A histidine on one helix of the target, an anti-sigma factor antagonist from Mycobacteriaceae, stands amid the leucines and valines of the binding site. Beside that helix runs a strand whose backbone offers hydrogen bonds to the binder, a nanobody. Every structure and outcome here is computed, with effects on binding inferred from modelled complexes and ratings of their interfaces, not from measurement.

Target sequence: MIPQRDDHTLVLQVTGDLDVLTAPTLATHLDIGLTGGPSVLIVDLTEVDFLSSAGISVLVETHRLTERADISLRVVADSPATSRPIRLMNVDEIIDLYPSMDEALRGR

Starting nanobody: QVQLVESGGGLVQAGGSLRLACIASGRISSLYIMAWFRQAPGKEREFVAAISPSGGFTYYGESVKGRFTISRDNAKNTVYLQMNRLKPEDTAVYFCAALHVASTGLLNADSYAFWGQGTQVTVSS

Folding the sequences together gives this model.
């Protein structure tokens, strides 16, 4: 086998609304981040104004992909618009949710 | 075809700020992610930051997140890199580059279709 890939952390910052209209675009840009070759992908939702179930579903699917690819997915969310809907759907039991970028960069 | 020209490089003291601009000639459409790479002497090109065509999705390497901000003004066909709290290790030639949104390899310089000539950034201690 080839040597281990580099331990690169990539941060994807998302701005605006994540709803049924924008969820496909979110999925596209998450895939762009994943295929970029990082070992850690941090999705920063601090500038997201609204997160619907459609957007949450994209995050769950991304988590499944990252587990298969041996990539650590970390999500930064700490607002009524983001972390609250994630917790209400119990998705925080599936994805790794962090209240700040500093904590996400440190991991675990 | 797209031609990219960087500007805004220079010499700055540690802790200072610089703003790089990348002006594109030709069509920068909704089809390109624009990115900055940097290359220090003796090192490989390193991904710095990238921005989606709409600007709603921005990507950062760990070493620059929180200090650098990428933005774009599509009316001016220009991408900016605001570099704050500069450190000597940020010293490098900075390159603007374009990646077709259908491509893979965001972090891989070889995946990028168009490149600027580079602008030197030097951070003194």
């Amino acid at each position: 086998m080839i040597p281990q890939r580099d331990d690169h952390t990539l941060v994807l910052q998302v701005t605006g609304d994540l709803d049924v209209l924008t969820a496909p675009t979110l999925a596209t840009h998450l895939d762009i981040g994943l295929t970029g070759g990082p070992s850690v992908l941090i999705v920063d939702l601090t500038e997201v104004d609204f997160l619907s179930s459609a957007g949450i579903s994209v995050l769950v699917e991304t988590h499944r992909l990252t587990e298969r690819a041996d990539i650590s997915l970390r999500v930064v969310a700490d607002s009524p618009a983001t972390s609250r809907p994630i917790r209400l759907m119990n998705v925080d039991e599936i994805i790794d949710l962090y209240p700040s970028m500093d904590e996400a960069l440190r991991g675990r | 075809q797209v031609q990219l020209v960087e500007s805004g490089g220079g010499l700055v003291q540690a802790g200072g700020s610089l703003r790089l601009a990348c002006i594109a000639s030709g069509r920068i459409s909704s089809l390109y992610i624009m990115a900055w790479f940097r290359q220090a002497p003796g090192k490989e090109r390193e991904f710095v930051a990238a921005i989606s065509p709409s600007g709603g999705f921005t990507y950062y390497g760990e070493s620059v997140k929180g200090r650098f901000t990428i933005s774009r003004d599509n009316a001016k066909n220009t991408v900016y890199l605001q570099m704050n709290r500069l450190k000597p290790e940020d010293t490098a030639v900075y390159f603007c580059a374009a990646l077709h949104v259908a491509s893979t390899g965001l972090l891989n310089a070889d995946s990028y279709a168009f490149w600027g000539q580079g602008t030197q950034v030097t951070v003194s201690s």

Numbering is sequential along each chain and follows no antibody scheme. In the starting model, the binder's Ser52, Phe57 and Tyr59, all in CDR2, gather around that histidine, His29. Binder residues Gly56, Thr58, Tyr60 and Glu62 pair backbone to backbone with the target strand, while CDR3 reaches the end of the helix and the loop beyond. Each design is built on, and compared with, the best one so far, called the parent.

## Design 1: F57L

The binder's Phe57 lies between strand and helix, against target Leu12, Val14, Thr25, Leu26 and His29. Replacing it with leucine is predicted to diminish binding sharply, and the model finds no reliable placement for the nanobody. Leucine is still hydrophobic, so the ring's size and flat shape probably matter.

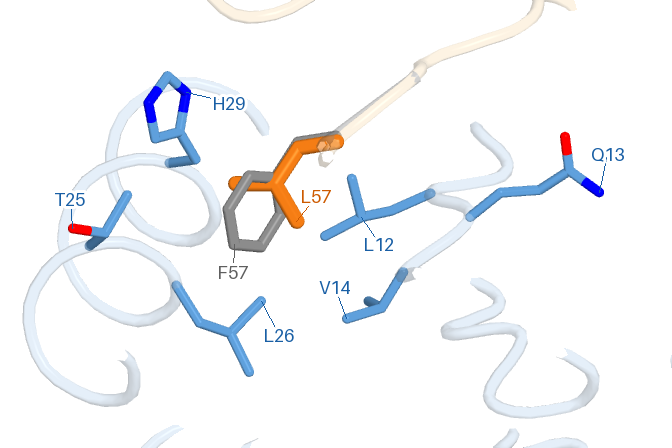
F57L, with the old side chain in gray, the new one in orange and target residues, including Leu12, Val14, Leu26 and His29, in blue. Dashes in these pictures mark polar contacts in a single prediction; the text counts only contacts that most of the models share.

## Design 2: T58S/Y59D

In CDR2, Thr58 pairs with the backbone of target Gln13, while Tyr59 rests on target Leu10, Leu12 and His29 and hydrogen-bonds to the histidine's backbone. The double substitution badly underperforms in silico, leaving no trustworthy complex. A charged aspartate beside leucines is a plausible cause, but the two changes cannot be separated.

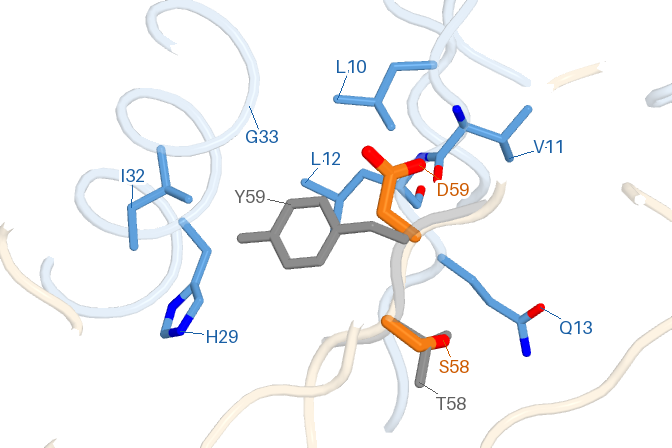
T58S/Y59D laid onto the parent's pose, near target Leu10, Leu12, Gln13 and His29.

## Design 3: A102S

Ala102, in the binder's CDR3, has no lasting contact with the target. Serine here is predicted to be beneficial, and this design becomes the parent. Ser102 makes no steady contact either, so the interface does not explain the gain.

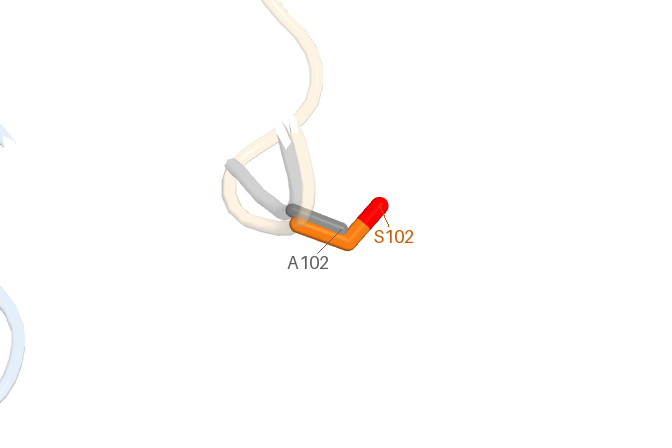
A102S, with no target residue close enough to be drawn.

## Design 4: G56Q/F57H

The binder's Gly56 shares a backbone hydrogen bond with target Thr15, and neighbouring Phe57 sits between strand and helix. Changing both is predicted to be strongly deleterious, and no dependable pose emerges. Histidine may be too polar for the surface around target Leu12 and Leu26, although the glutamine could also contribute.

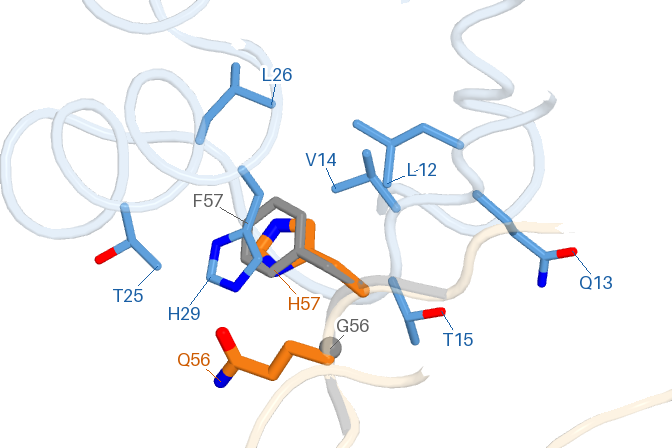
G56Q/F57H laid onto the parent's pose, beside target Leu12, Thr15, Leu26 and His29.

## Design 5: I28T

Ile28 belongs to the binder's CDR1 and does not consistently touch the target. With threonine in its place, the design underperforms the parent in silico. Thr28 also stays out of the interface, so the contacts leave the loss unexplained.

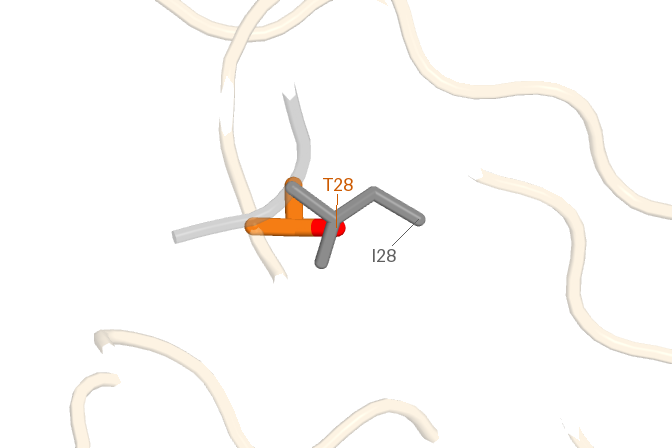
I28T, with no target residue within drawing range.

## Design 6: F57Y

This substitution adds a hydroxyl to the binder ring that meets target Leu12, Val14 and Leu26. It is predicted to diminish binding greatly, and the nanobody's position becomes uncertain. This largely nonpolar spot may have neither room nor a partner for the hydroxyl.

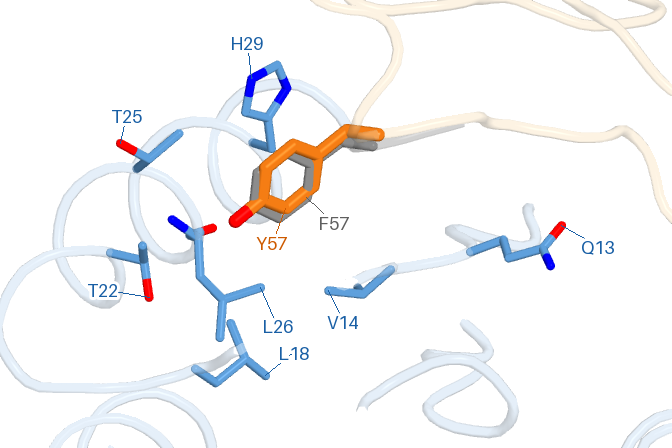
F57Y among target Val14, Leu18, Thr22, Leu26 and His29.

## Design 7: G56L

Lacking a side chain, the binder's Gly56 holds target Thr15 only through the backbone. Leucine is predicted to be neutral, so the parent stays. Leu56 keeps the hydrogen bond and also leans on Thr15, an extra contact that apparently adds little by itself.

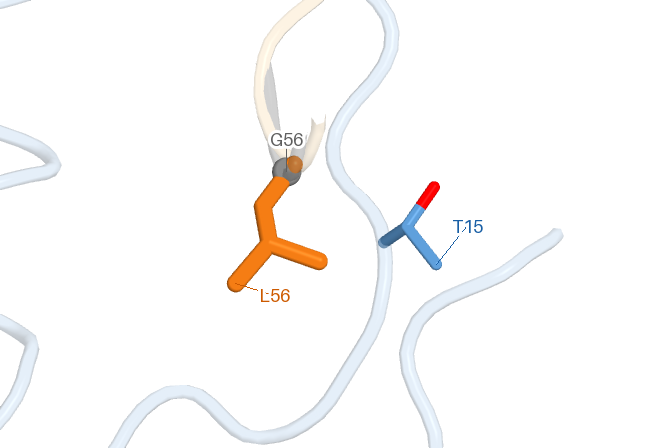
G56L next to target Thr15.

## Design 8: G56L/T58R

The same leucine now comes with arginine at binder position 58. In the parent, Gly56 and Thr58 bond to the backbones of target Thr15 and Gln13, respectively. The pair is predicted to boost binding, and both join A102S in the new parent.

Both backbone bonds survive and Leu56 again touches Thr15, while Arg58 lies along target Gln13 and forms a salt bridge with target Glu47. Because G56L alone is neutral, the arginine's reach and charge probably supply the gain, though it may need the leucine beside it.

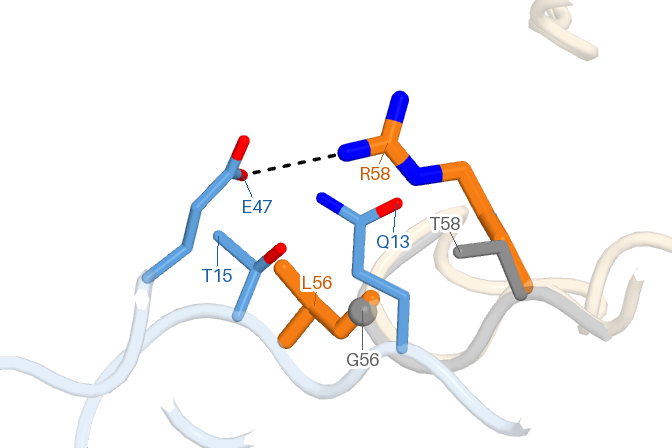
G56L/T58R with target Gln13, Thr15 and Glu47.

## Design 9: Y59L

The binder's Tyr59 covers target Leu10 and Leu12 and bonds to the backbone of His29. The leucine variant underperforms by a wide margin in silico and cannot be placed with confidence. Hydrophobicity alone seems insufficient, since leucine has neither the ring nor the hydroxyl.

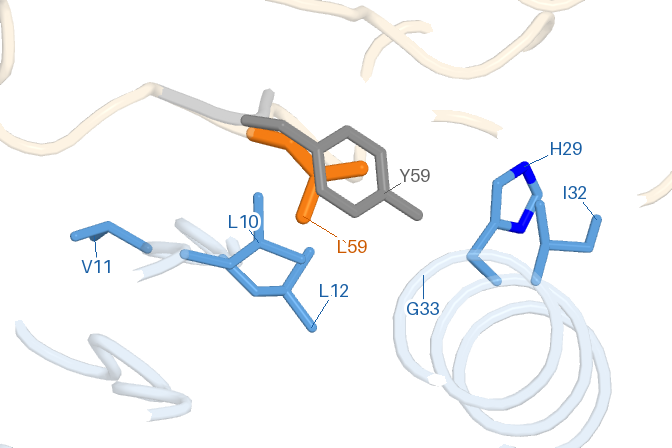
Y59L facing target Leu10, Leu12, His29 and Ile32.

## Design 10: F57P

Proline replaces the binder's Phe57, which bridges the target's strand and helix. The prediction is severely deleterious, with no convincing bound arrangement. Besides removing the aromatic ring, proline may distort the stretch of backbone that pairs with the target strand.

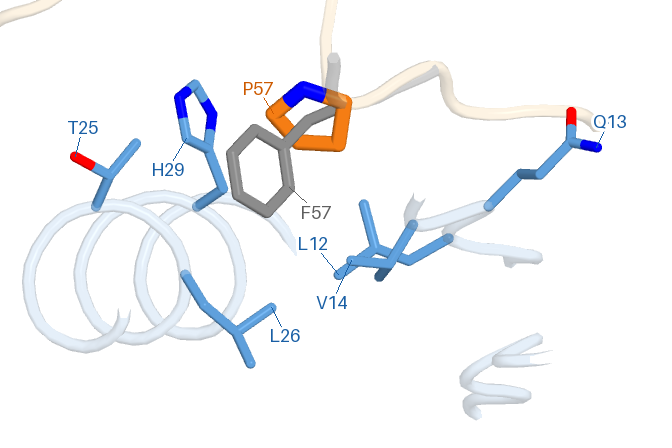
F57P with target Leu12, Val14, Thr25, Leu26 and His29.

## Design 11: R58K/Y59W

The binder's Arg58 reaches target Glu47, and Tyr59 sits against target Leu10, Leu12 and His29. Each substitution stays within its chemical class. Together they are predicted to diminish binding heavily, and the complex is no longer reliably modelled. Tryptophan may be too bulky and unable to reproduce tyrosine's hydrogen bond, but lysine's share is unknown.

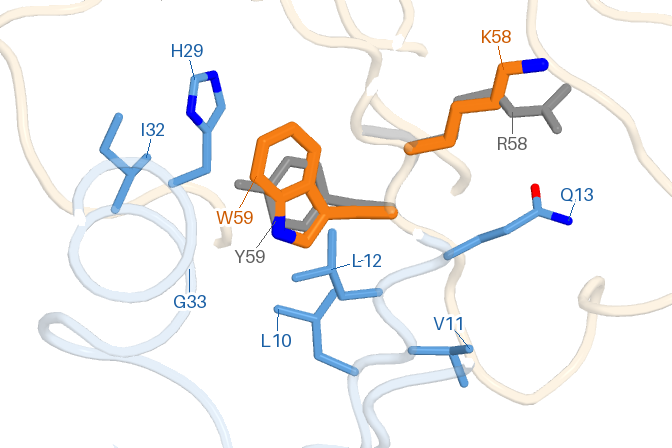
R58K/Y59W near target Leu10, Leu12, Gln13 and His29.

## Design 12: L56R/L107R

The binder's Leu56 touches target Thr15, while Leu107 in CDR3 nestles against target His8, Leu10, Gly37 and Pro38. With arginine at both positions, the design greatly underperforms in silico.

The nanobody adopts a different pose. Arg56 forms a salt bridge with target Asp31, hydrogen-bonds to Thr35 and touches Leu34 and Leu65, whereas Arg107 has no stable partner. Losing the CDR3 leucine's packing may unseat the original arrangement, though either substitution could be responsible. Attractive new contacts need not mean a better interface.

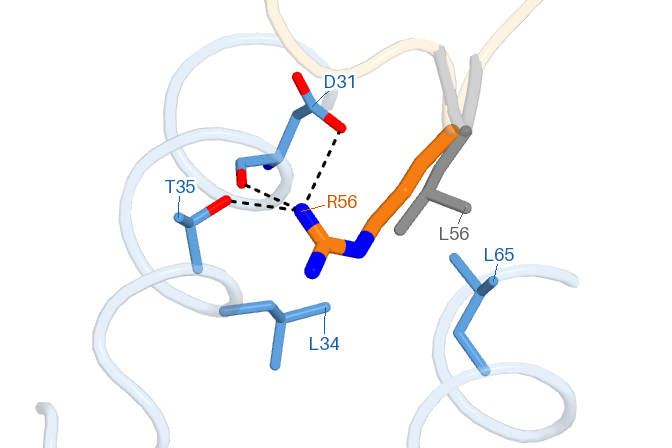
L56R, with the parent laid onto the new pose, beside target Asp31, Leu34, Thr35 and Leu65.

## Design 13: Y59V

Valine takes the place of the binder's Tyr59, which spans from target Leu10 and Leu12 to His29. The change is predicted to be highly deleterious and yields no credible pose. A short, branched side chain probably cannot cover that distance, and it offers no hydrogen bond.

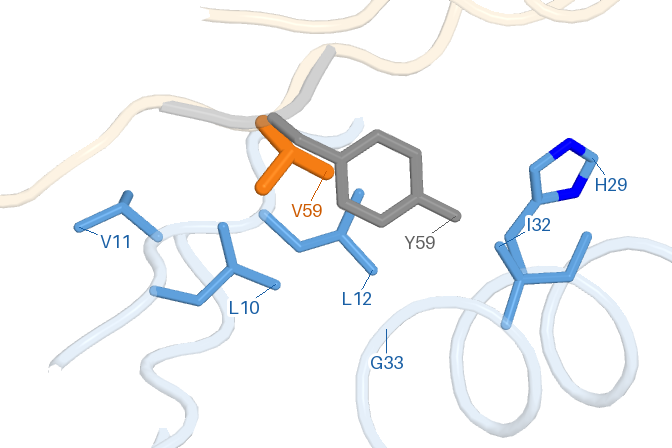
Y59V laid onto the parent's pose, near target Leu10, Leu12 and His29.

## Design 14: L56F/F57L

Here two binder neighbours trade side chains: Leu56, on target Thr15, and Phe57, between strand and helix. The swap is predicted to diminish binding substantially.

Phe56 keeps the backbone bond and reaches target Val14, Thr22, Thr25 and Leu26, and Leu57 touches the same residues as the ring it replaces. However, binder Arg58 loses its salt bridge, and binder Lys65 its hydrogen bond to target Gln13. Read alongside F57L alone, this suggests that a ring next door cannot stand in for one at 57.

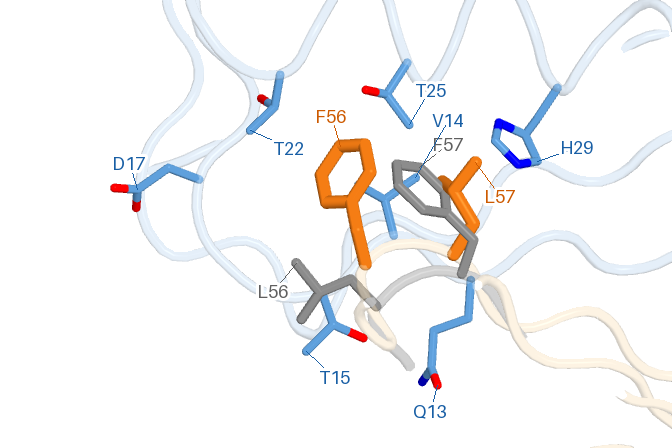
L56F/F57L with target Val14, Thr15, Thr22, Thr25 and His29.

## Design 15: I33V/Y59H

Ile33 in the binder's CDR1 contacts target Ile32, and binder Tyr59 meets target Leu10, Leu12 and His29. In silico, this design underperforms severely. Val33 only grazes His29. His59 touches Leu12 and hydrogen-bonds to His29 but misses Leu10, and the binder's Arg58 salt bridge disappears. Both smaller side chains may loosen the packing, in proportions that remain unknown.

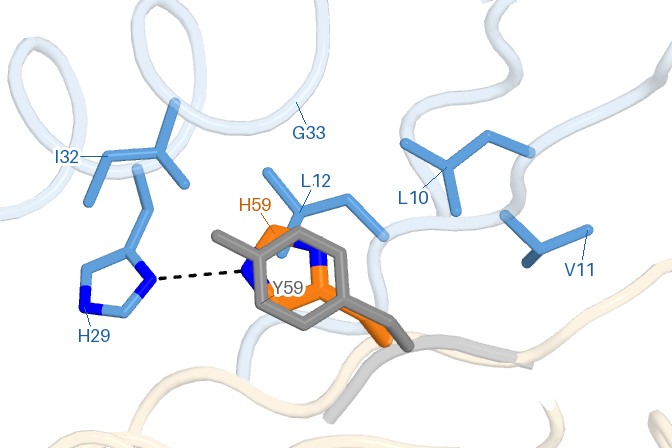
Y59H beside target Leu10, Leu12, His29 and Ile32.

## Design 16: R58Y

The binder's Arg58 runs along target Gln13 and pairs its charge with Glu47. Tyrosine is predicted to be deleterious. It retains the backbone bond and lies against target Gln13 and Thr15, but the salt bridge is gone and binder Leu56 no longer rests on Thr15. This supports the inference that charge is worth more here than added packing.

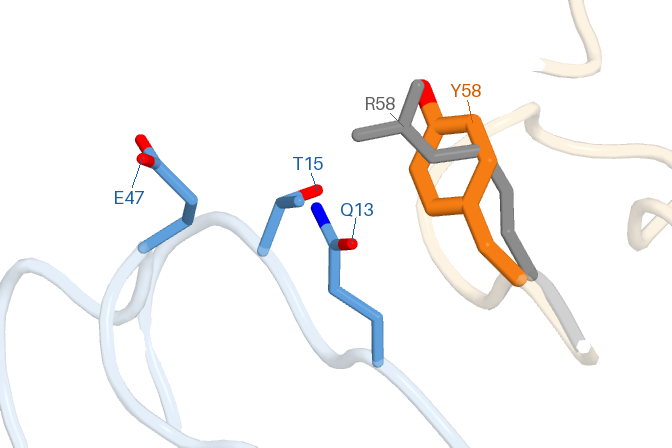
R58Y with target Gln13, Thr15 and Glu47.

## Design 17: S52H/Y59V

The binder's Ser52 and Tyr59 both touch target His29, and the tyrosine also covers Leu10 and Leu12. Substituting both is predicted to diminish binding steeply, with no well-defined complex. Y59V does this by itself, so all that can be said of His52 is that it brings no rescue.

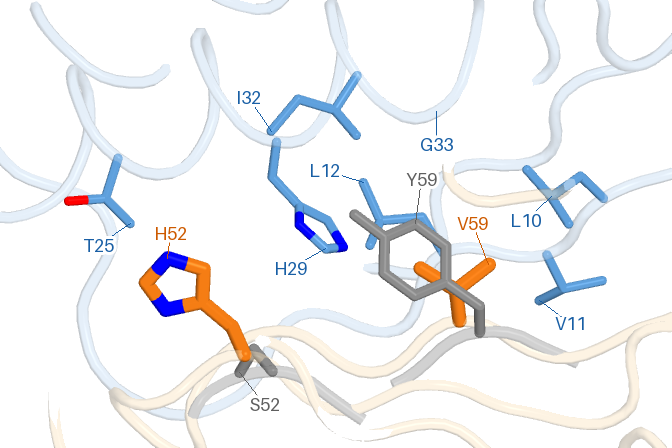
S52H/Y59V around target Leu10, Leu12, Thr25 and His29.

## Design 18: F57W/Y59I

The binder's Phe57 and Tyr59 share target Leu12 and His29. Enlarging the first and shrinking the second is predicted to be strongly deleterious. The pose shifts, leaving Trp57 on target Leu12 and Leu26, and Ile59 on Leu10 and Leu12. Neither touches His29, which now meets binder Ile33 and Val101. The pair apparently fits the helix less well, though neither change is isolated.

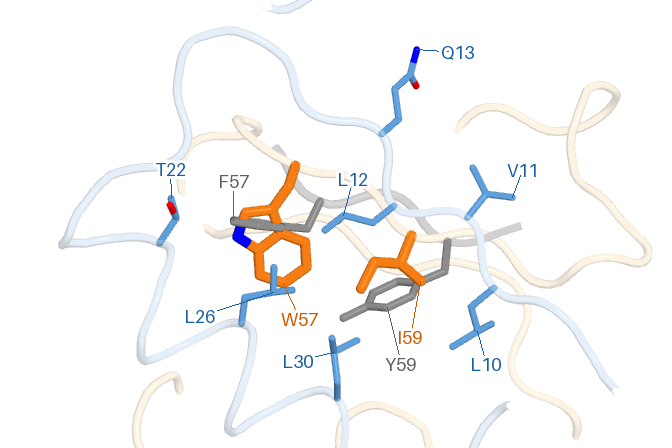
F57W/Y59I with target Leu10, Leu12, Leu26 and Leu30.

## Design 19: I33M

Methionine replaces the binder's Ile33, the CDR1 residue resting on target Ile32. This variant underperforms the parent in silico. Met33 gives up Ile32 and merely brushes target His29, much as valine does, which suggests that isoleucine's particular length and branching suit the spot.

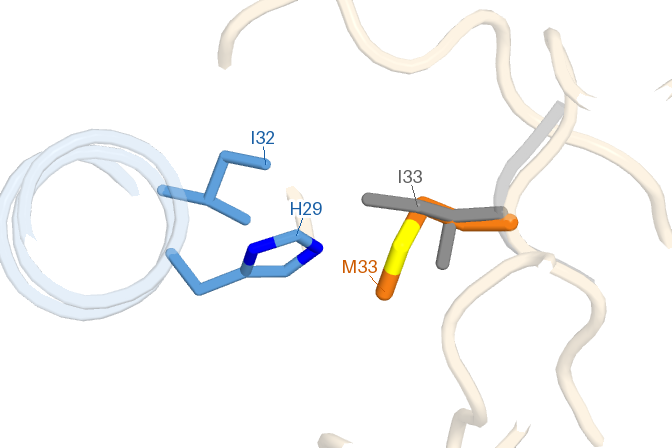
I33M near target His29 and Ile32.

## What the target asks of a binder

The best overall is Design 8, which carries G56L/T58R/A102S and far outperforms the starting nanobody in silico, with a confidently predicted interface.

Final sequence: QVQLVESGGGLVQAGGSLRLACIASGRISSLYIMAWFRQAPGKEREFVAAISPSGLFRYYGESVKGRFTISRDNAKNTVYLQMNRLKPEDTAVYFCAALHVSSTGLLNADSYAFWGQGTQVTVSS

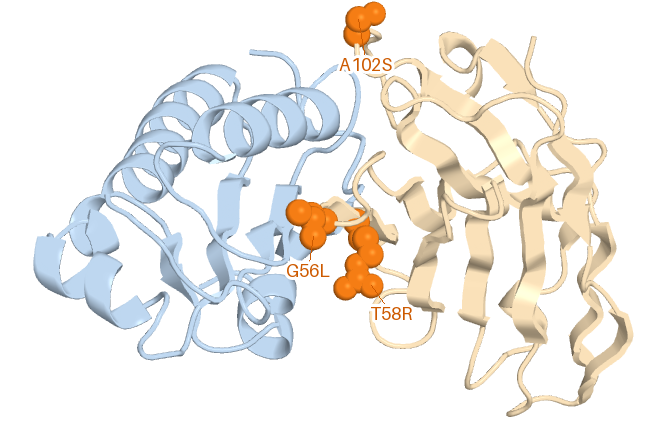
The final complex, with the target in pale blue, the binder in pale orange and the side chains changed by G56L/T58R/A102S as orange spheres.

The predictions favor a binder that pairs its backbone with the target strand through positions 56, 58, 60 and 62 and sets aromatic rings beside target His29. They prefer phenylalanine at 57, against target Leu12, Val14 and Leu26, and tyrosine at 59, covering Leu10 and Leu12 while bonding to the His29 backbone. Every design that alters either ring, even conservatively, is predicted to bind far less well.

Around this core, the models favor arginine at binder position 58 to reach target Glu47, and isoleucine at 33 to meet target Ile32. Position 56 accepts glycine or leucine. Binder Ser102 and Ile28 are preferred for reasons the contacts do not reveal. The best model also keeps binder Phe47, Leu106 and Leu107 against target Leu10, and binder Lys65 paired with target Asp44, although none is tested alone.

The predictions argue against resizing either ring or changing its polarity, giving up the charge at 58, and placing arginines at 56 and 107 together.